# Changing a minibinder against N-alpha-acetyltransferase 40

The target is N-alpha-acetyltransferase 40 from Debaryomycetaceae.

Target sequence: MSFSFELDGEKFSEFNEEDFDLMETIAEDLCLNRVTPIDLDEEFEFHCEPSHNIAEEEIFRFIDVIDDNIGHLYLRCKGADWKDDKEDELTEPGLIYIWFTREEELVGFDCFKLCLDDDNKMVLYLYEIHLTEEYQCQHFGGKLIAEFHNLAKKLKDSNHDLYKHLEGTGLTVFTDNLSALNWYENLGYKLTEASPQDKTLRNGKNVKPDYYLMRRPL

Starting binder: MRLIIYDEDGEVLFDSETNTLADKAATPAFMYSARAFYRAMLPGLSPEDKAALRAIYRDLRRLYRELRAR

Structure prediction before any mutation:
């Protein structure tokens, strides 16, 4: 099936990506059949949706939380257009969102996708994990990432033809986000072979890359 | 800015000027192809045209979501 496009009168054709039906099918299967509702707090409402079912207003709310927590790191590393680029990333086919509300206010969210990492390992890849300021430092982050790890283990242990090949969970972390880096290291994450590396200059000065790529084996 | 998307037979599936999306276009294949086009066009556009195309793509995503929820 092919489509053609006309942008301000100029015509284009043949814009196709492979496996797009598969990516949405995986996301729907994970949300409907594999994710178990998470009980963080009895006052919180649990939500799980694939990216294609999420309204733009919710995506903007998620970006606002990212901005509040680490927007300065995105600005430094990605530049002034980082929110627009983030919106494109956060609407990717195959991305799954888990979020919580209390009295219709956002508590926190995570989002992830089944994919191959840069070392061609099949992982659940954690794109973002955030709590709003009011709910930080109350152990909710630990519960969220533990459930993310539990989901990966459950998928690996299934007899599903694709998910049985899962090798771990992956993520990207800014090198100067020291608290997150230490947190992931304590959870068993290690730098991947594809990760950018530190450099030691002649004068002994250590220069860090902007980010590391990390993986946690199942 | 105006984006029109056609099927193989030349029928209009989406027109940003009227904000209309045909029922038969509410498929993953259509949306993935539309996203591929959108991402291919962005780097070559001025800041004003990028903002316009992003707005069109947001409307397309909303229409798609609304049709699938029906």
């Amino acid at each position: 099936m092919s489509f053609s496009f006309e942008l301000d009168g100029e015509k284009f054709s043949e814009f196709n990506e492979e496996d797009f039906d598969l990516m949405e099918t995986i996301a729907e299967d994970l949300c409907l059949n594999r994710v178990t509702p998470i009980d963080l707090d009895e006052e919180f409402e649990f939500h799980c949706e694939p990216s294609h079912n999420i309204a733009e207003e919710e995506i903007f709310r998620f970006i606002d939380v990212i901005d509040d927590n680490i927007g300065h790191l995105y600005l430094r590393c990605k530049g002034a257009d980082w929110k627009d680029d983030k919106e494109d990333e956060l609407t990717e086919p195959g991305l799954i969102y888990i979020w919580f509300t209390r009295e219709e206010e956002l508590v926190g969210f995570d989002c992830f996708k089944l994919c191959l990492d840069d070392d061609n390992k099949m992982v659940l890849y954690l794109y973002e994990i955030h709590l709003t300021e009011e709910y930080q430092c109350q152990h909710f982050g630990g519960k969220l990432i533990a459930e993310f790890h539990n989901l990966a283990k459950k998928l690996k242990d299934s007899n599903h033809d694709l998910y049985k090949h899962l090798e771990g969970t992956g993520l990207t972390v800014f090198t100067d986000n020291l608290s997150a880096l230490n947190w992931y290291e304590n959870l068993g994450y290690k730098l991947t072979e594809a990760s950018p590396q530190d450099k030691t200059l002649r004068n002994g000065k250590n220069v860090k890359p902007d980010y590391y790529l990390m993986r946690r084996p199942l | 800015m105006r984006l029109i998307i056609y099927d193989e037979d030349g029928e209009v599936l989406f027109d940003s000027e009227t904000n209309t999306l045909a029922d038969k276009a509410a498929t993953p294949a259509f949306m993935y192809s539309a996203r591929a086009f959108y991402r291919a066009m962005l780097p070559g556009l001025s800041p004003e045209d990028k903002a316009a195309l992003r707005a069109i793509y947001r409307d397309l995503r909303r229409l798609y979501r609304e049709l699938r929820a029906r």

All structures and outcomes here are computed predictions, not measurements.

## Met1 to Ala, Phe37 to Ser, Arg65 to Glu

Q: Binder Met1 touches target Leu7 and Asp8, binder Phe37 nestles among target Phe5, Leu7, Phe12 and Phe15, and binder Arg65 lies along target Asn53 to Ala55. What do these changes do?

A: Predicted affinity is far lower, with no reliable placement, so the starting design remains the incumbent. Losing Phe37's hydrophobic packing is a plausible cause, though not isolated.

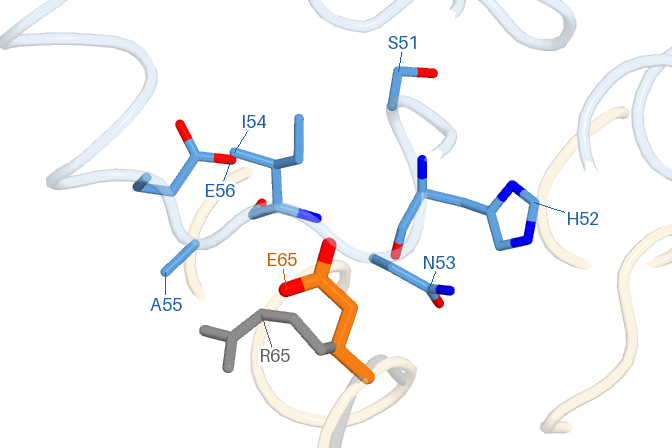
Binder Arg65 to Glu, overlaid on the earlier pose near target Asn53 to Glu56, with the old side chain gray, the new orange and target residues blue. Each close-up shows one of several predicted models, with close polar atoms joined by dashes; the text follows the consensus of the predictions, so the two can differ.

## Arg35 to Tyr

Q: In the binder's first helix, Arg35 hydrogen-bonds to target Thr91 and the Asp88 backbone, and touches target Glu92 and Pro93. How does tyrosine compare?

A: It is predicted to strengthen binding greatly and is carried forward. Tyrosine keeps all but the Thr91 bond, while binder Arg39 also engages target Asp88. A flat ring may suit the proline surface better.

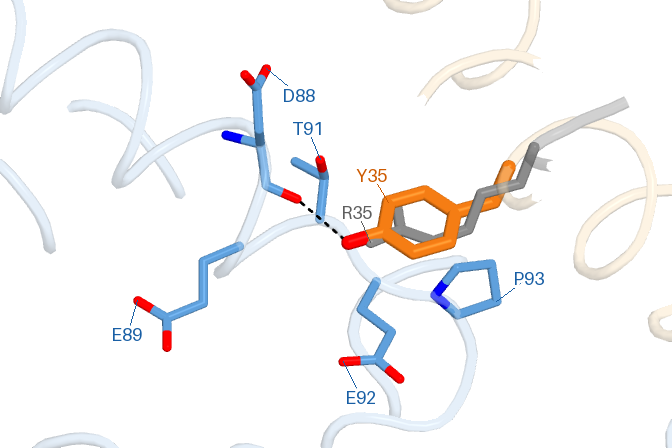
Binder Arg35 to Tyr beside target Asp88, Glu92 and Pro93.

## Arg54 to Asn

Q: In the binder's second helix, Arg54 forms salt bridges with target Asp84 and Asp88. What happens with asparagine?

A: Predicted affinity drops sharply, and the incumbent stays. The variant's placement is uncertain, but a short, neutral side chain probably cannot replace those bridges.

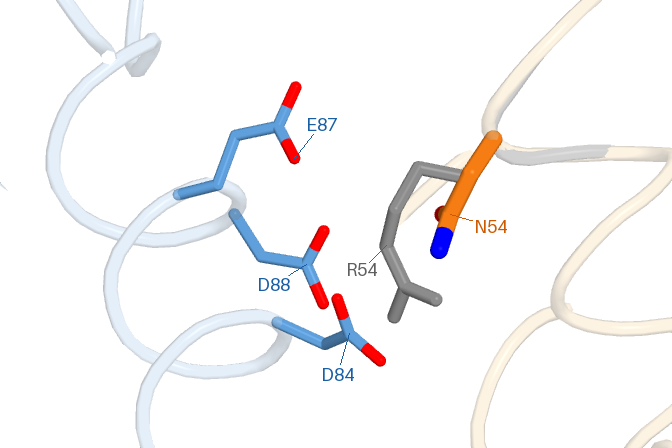
Binder Arg54 to Asn, overlaid on the earlier pose near target Asp84 and Asp88.

## Phe30 to Leu, Met31 to Gln, Ala40 to Lys

Q: Along the binder's first helix, Phe30 meets target Phe3, Met31 grazes target Pro93, and Ala40 touches target Phe15. How does this variant fare?

A: Predicted affinity is higher, making it the incumbent. Leu30 retains its contact, Gln31 settles against target Pro93, and Lys40 finds no consistent partner. The binder's first strand also gains packing against target Phe3, Ser4 and Glu6. No single change can take the credit.

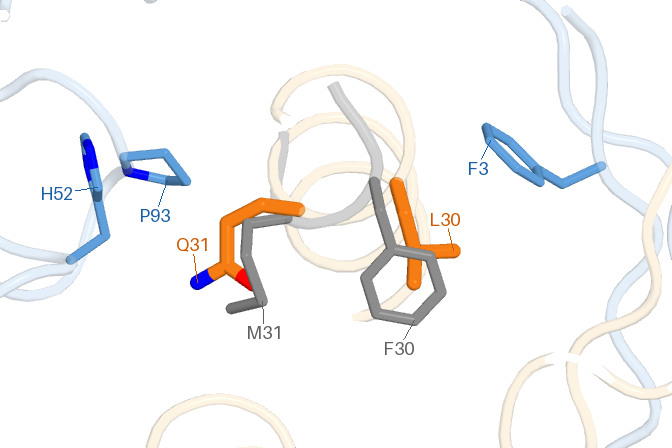
Binder Met31 to Gln and Phe30 to Leu near target Phe3, His52 and Pro93.

## Met1 to Ala, Glu8 to Arg, Tyr35 to Phe

Q: Binder Met1 touches target Leu7 and Asp8, while binder Glu8 and Tyr35 hydrogen-bond to the target backbone at Ser2 and Asp88, respectively. What follows from changing all three?

A: The variant is predicted to weaken binding greatly and is dropped. No dependable complex emerges. Phenylalanine lacks tyrosine's bonding hydroxyl, but either other change could be responsible.

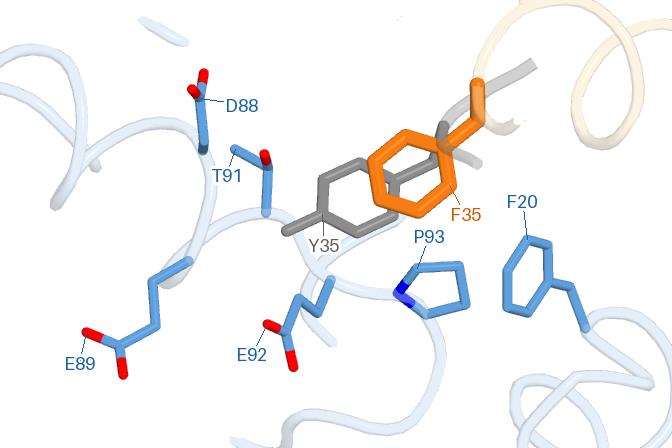
Binder Tyr35 to Phe near target Asp88, Glu92 and Pro93.

## Leu53 to Met

Q: Binder Leu53, in the second helix, only brushes target Leu7. What does methionine do?

A: Predicted affinity is about the same, so leucine stays. Methionine rests more fully against target Leu7, but that extra contact apparently adds little.

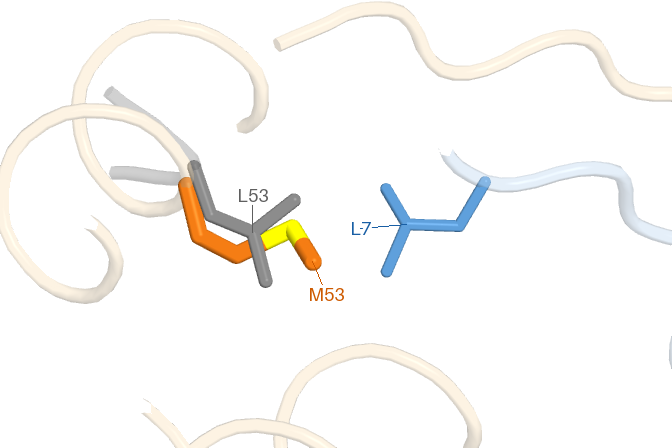
Binder Leu53 to Met beside target Leu7.

## Tyr6 to Ser

Q: In the binder's first strand, Tyr6 pairs backbones with target Ser4, hydrogen-bonds to target Glu6, and lies against both. How does serine compare?

A: Predicted binding is essentially unchanged, and the incumbent stays. Of those contacts, serine keeps only the backbone pairing, suggesting that the ring is dispensable.

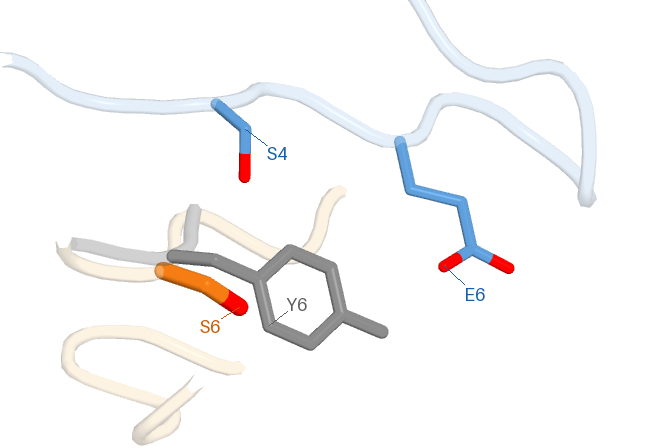
Binder Tyr6 to Ser beside target Ser4 and Glu6.

## Met1 to Tyr, Tyr38 to Asn, Arg61 to Lys

Q: Binder Met1 touches target Leu7 and Asp8, and binder Tyr38 hydrogen-bonds to target Asp88. Binder Arg61 bridges to target Glu56 and bonds to the target backbone at Ser51 and Ile54. What results?

A: Predicted affinity is much lower, with no trustworthy pose, and the incumbent stands. Asparagine may fall short of Asp88, and lysine may miss arginine's spread of hydrogen bonds, but these effects cannot be separated.

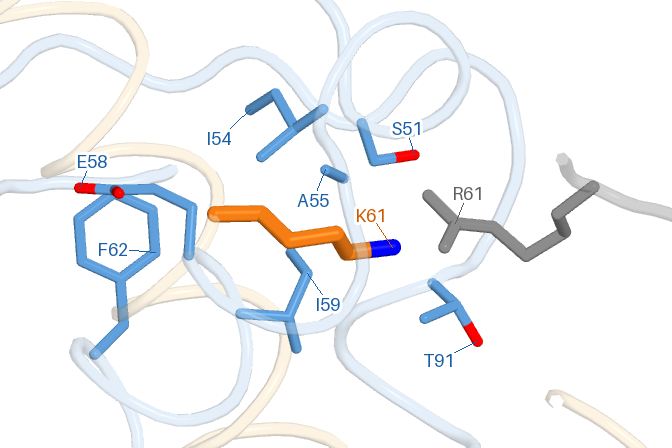
Binder Arg61 to Lys, overlaid on the earlier pose near target Ser51, Ile54 and Thr91.

## Leu3 to Gln, Pro28 to Ala, Arg68 to Phe

Q: Binder Leu3 rests against target Phe5 and Leu7, binder Pro28 touches target Glu24, and binder Arg68 bridges to target Glu24 and Glu28. How do the replacements fare?

A: They are predicted to weaken binding severely and are discarded. With placement unresolved, polar glutamine on a hydrophobic patch and the lost salt bridges are both candidate causes.

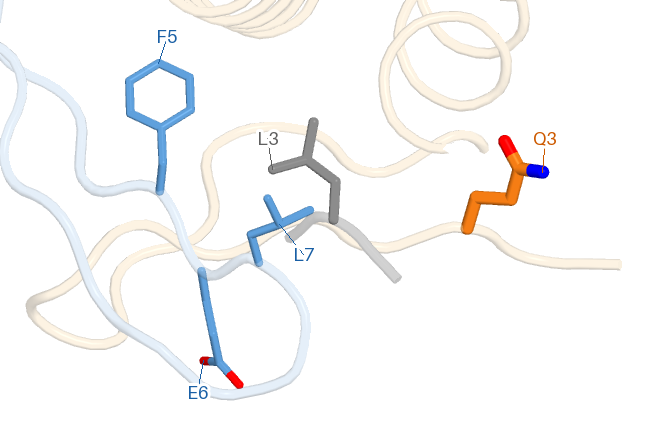
Binder Leu3 to Gln, overlaid on the earlier pose near target Phe5 and Leu7.

## Tyr32 to Arg

Q: In the binder's first helix, Tyr32 contacts target Phe20, Met23 and Pro93 and hydrogen-bonds to the target's Gly94 backbone. What does arginine do?

A: Predicted affinity is far lower, so tyrosine stays. Arginine forms salt bridges with target Asp21 and Glu24 but abandons Met23, Pro93 and Gly94. Charge pairing seemingly cannot repay the loss of the ring's fit.

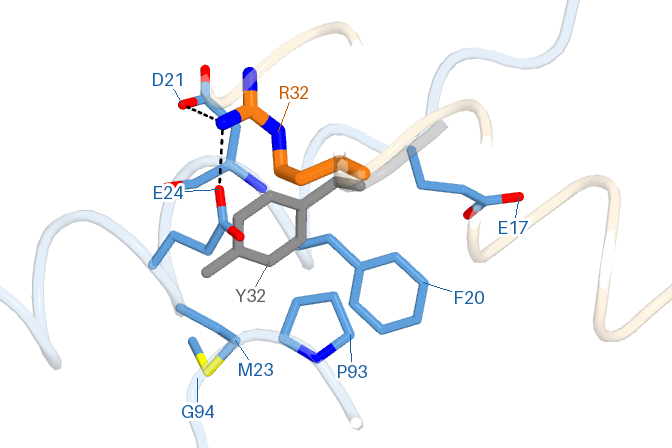
Binder Tyr32 to Arg among target Phe20, Asp21, Glu24 and Pro93.

## Tyr6 to Lys, Glu8 to Leu, Pro28 to Lys

Q: Binder Tyr6 engages target Ser4 and Glu6, binder Glu8 bonds to target Ser2, and binder Pro28 touches target Glu24. What is the combined effect?

A: Binding is predicted to weaken greatly, and the incumbent remains. The variant cannot be placed reliably. Lost hydrogen bonds or a disturbed start to the first helix might contribute.

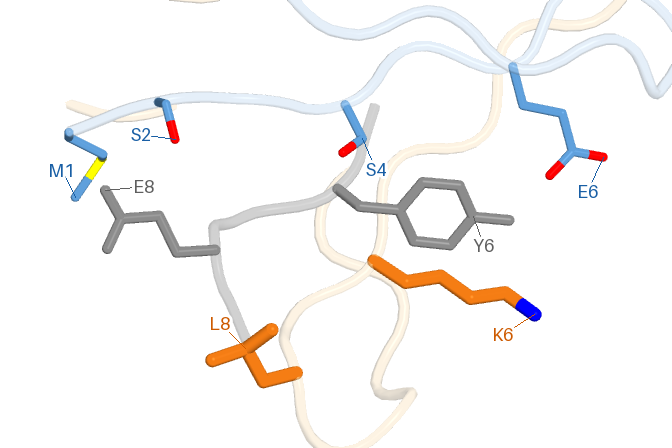
Binder Tyr6 to Lys and Glu8 to Leu, overlaid on the earlier pose near target Ser2, Ser4 and Glu6.

## Ala26 to Gly, Leu30 to Phe, Gln31 to Met

Q: Binder loop residue Ala26 has no regular target partner, while binder Leu30 and Gln31 touch target Phe3 and Pro93, respectively. What if glycine enters as the other two revert?

A: Predicted affinity is lower, so the incumbent holds. The restored residues keep those partners, but the strand packing that arrived with Leu30 and Gln31 disappears. That suggests the pair helps, although glycine's flexibility could also matter.

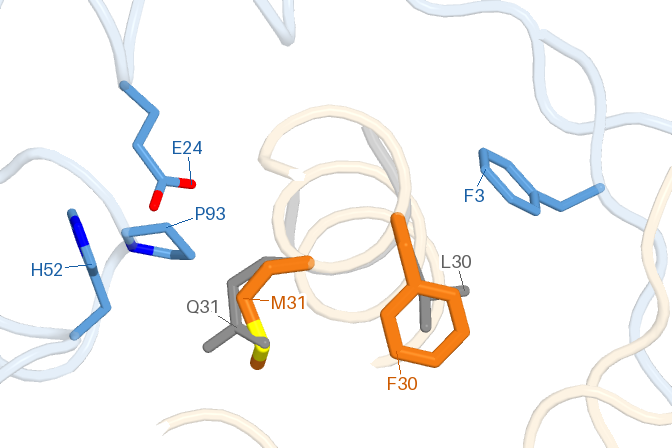
Binder Gln31 to Met and Leu30 to Phe near target Phe3 and Pro93.

## Tyr6 to Ala

Q: Binder Tyr6 still engages target Ser4 and Glu6. How does alanine compare?

A: It is predicted to weaken binding greatly, leaves the pose uncertain, and is not kept. Tyrosine and the tolerated serine share a hydroxyl, but serine showed only backbone pairing, so the contacts do not explain the difference.

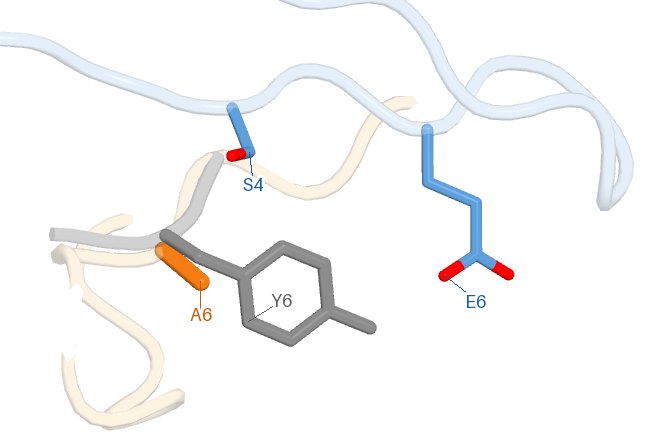
Binder Tyr6 to Ala, overlaid on the earlier pose near target Ser4 and Glu6.

## Gln31 to Val

Q: Binder Gln31 lies against target Pro93. What happens with valine?

A: Predicted affinity hardly moves, and glutamine stays. Valine merely skims target His52, while binder Glu8 gains backbone pairing with target Ser2. This position's Pro93 contact appears optional.

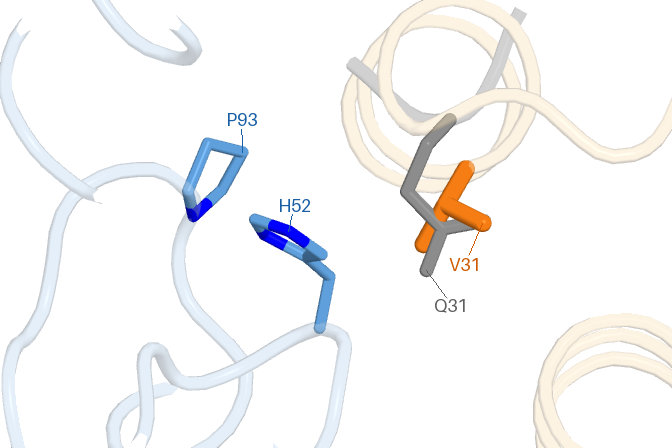
Binder Gln31 to Val near target His52 and Pro93.

## Ile4 to Pro

Q: In the binder's first strand, Ile4 touches target Glu6 and pairs with its backbone. What does proline do?

A: Predicted affinity falls steeply, with no credible pose, so isoleucine stays. Proline lacks a backbone amide hydrogen and fits strands poorly, probably disrupting the pairing.

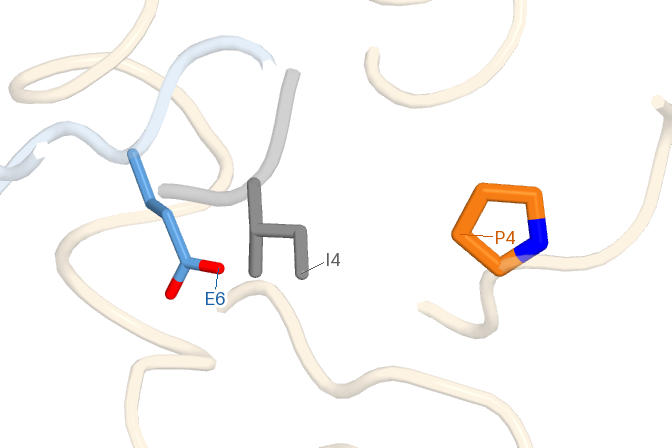
Binder Ile4 to Pro, overlaid on the earlier pose beside target Glu6.

## Ala29 to Arg

Q: Early in the binder's first helix, Ala29 touches target Phe3. How does arginine fare?

A: It is predicted to strengthen binding, and the variant becomes the incumbent. Arginine keeps that contact, reaches target Phe20, bonds to the target's Met1 backbone, and forms salt bridges with target Glu14 and Asp21. It probably helps by adding charge pairing without sacrificing packing.

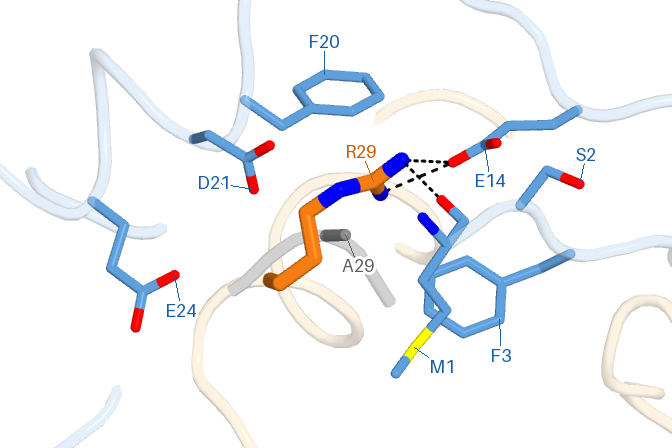
Binder Ala29 to Arg among target Phe3, Glu14, Phe20 and Asp21.

## Arg61 to Val

Q: From the binder's second helix, Arg61 bridges to target Glu56, touches target Thr91, and bonds to the target backbone at Ser51 and Ile54. What does valine do?

A: Predicted affinity is far lower, so arginine stays. Valine makes no lasting target contact, presumably being too short and nonpolar to sustain that network.

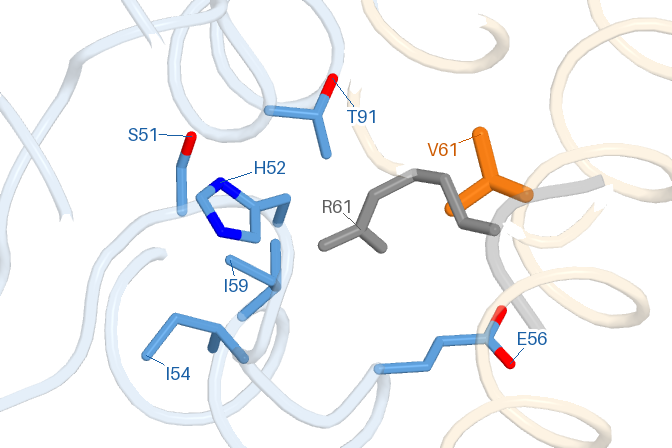
Binder Arg61 to Val near target Ser51, Ile54, Glu56 and Thr91.

## What this target wants from a binder

The best design carries Ala29 to Arg, Phe30 to Leu, Met31 to Gln, Arg35 to Tyr and Ala40 to Lys. Its interface is confidently modelled, and its predicted affinity is far higher than the starting design's.

Final binder: MRLIIYDEDGEVLFDSETNTLADKAATPRLQYSAYAFYRKMLPGLSPEDKAALRAIYRDLRRLYRELRAR

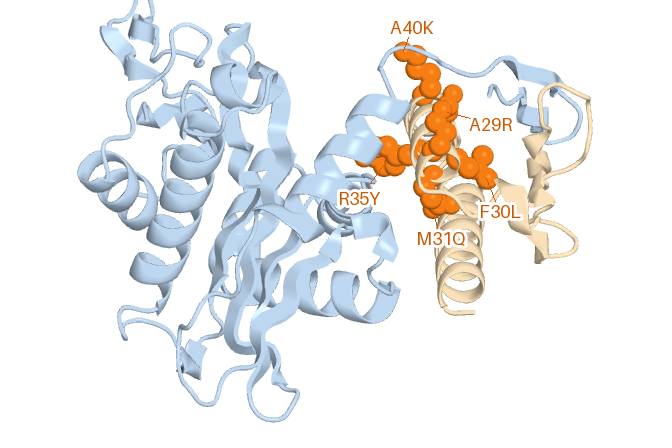
The final complex, with the target pale blue, the binder pale orange and side chains that differ from the start as orange spheres.

The predictions favor a binder strand paired with target Ser4, Glu6 and Asp8. Hydrophobic binder Leu3 and Phe37 cover target Phe5 and Leu7 and seem worth keeping, though neither is tested alone. Near target Pro93, tyrosine is favored over arginine at binder positions 32 and 35. Arginine is favored at binder positions 29, 54 and 61, where its length and charge suit target Glu14 and Asp21, Asp84 and Asp88, and Glu56, respectively.

Binder positions 31 and 53 show some latitude, and position 6 accepts serine. The predictions argue against proline at binder position 4, alanine at 6, short neutral side chains at 54 or 61, and trading the ring at 32 for salt bridges.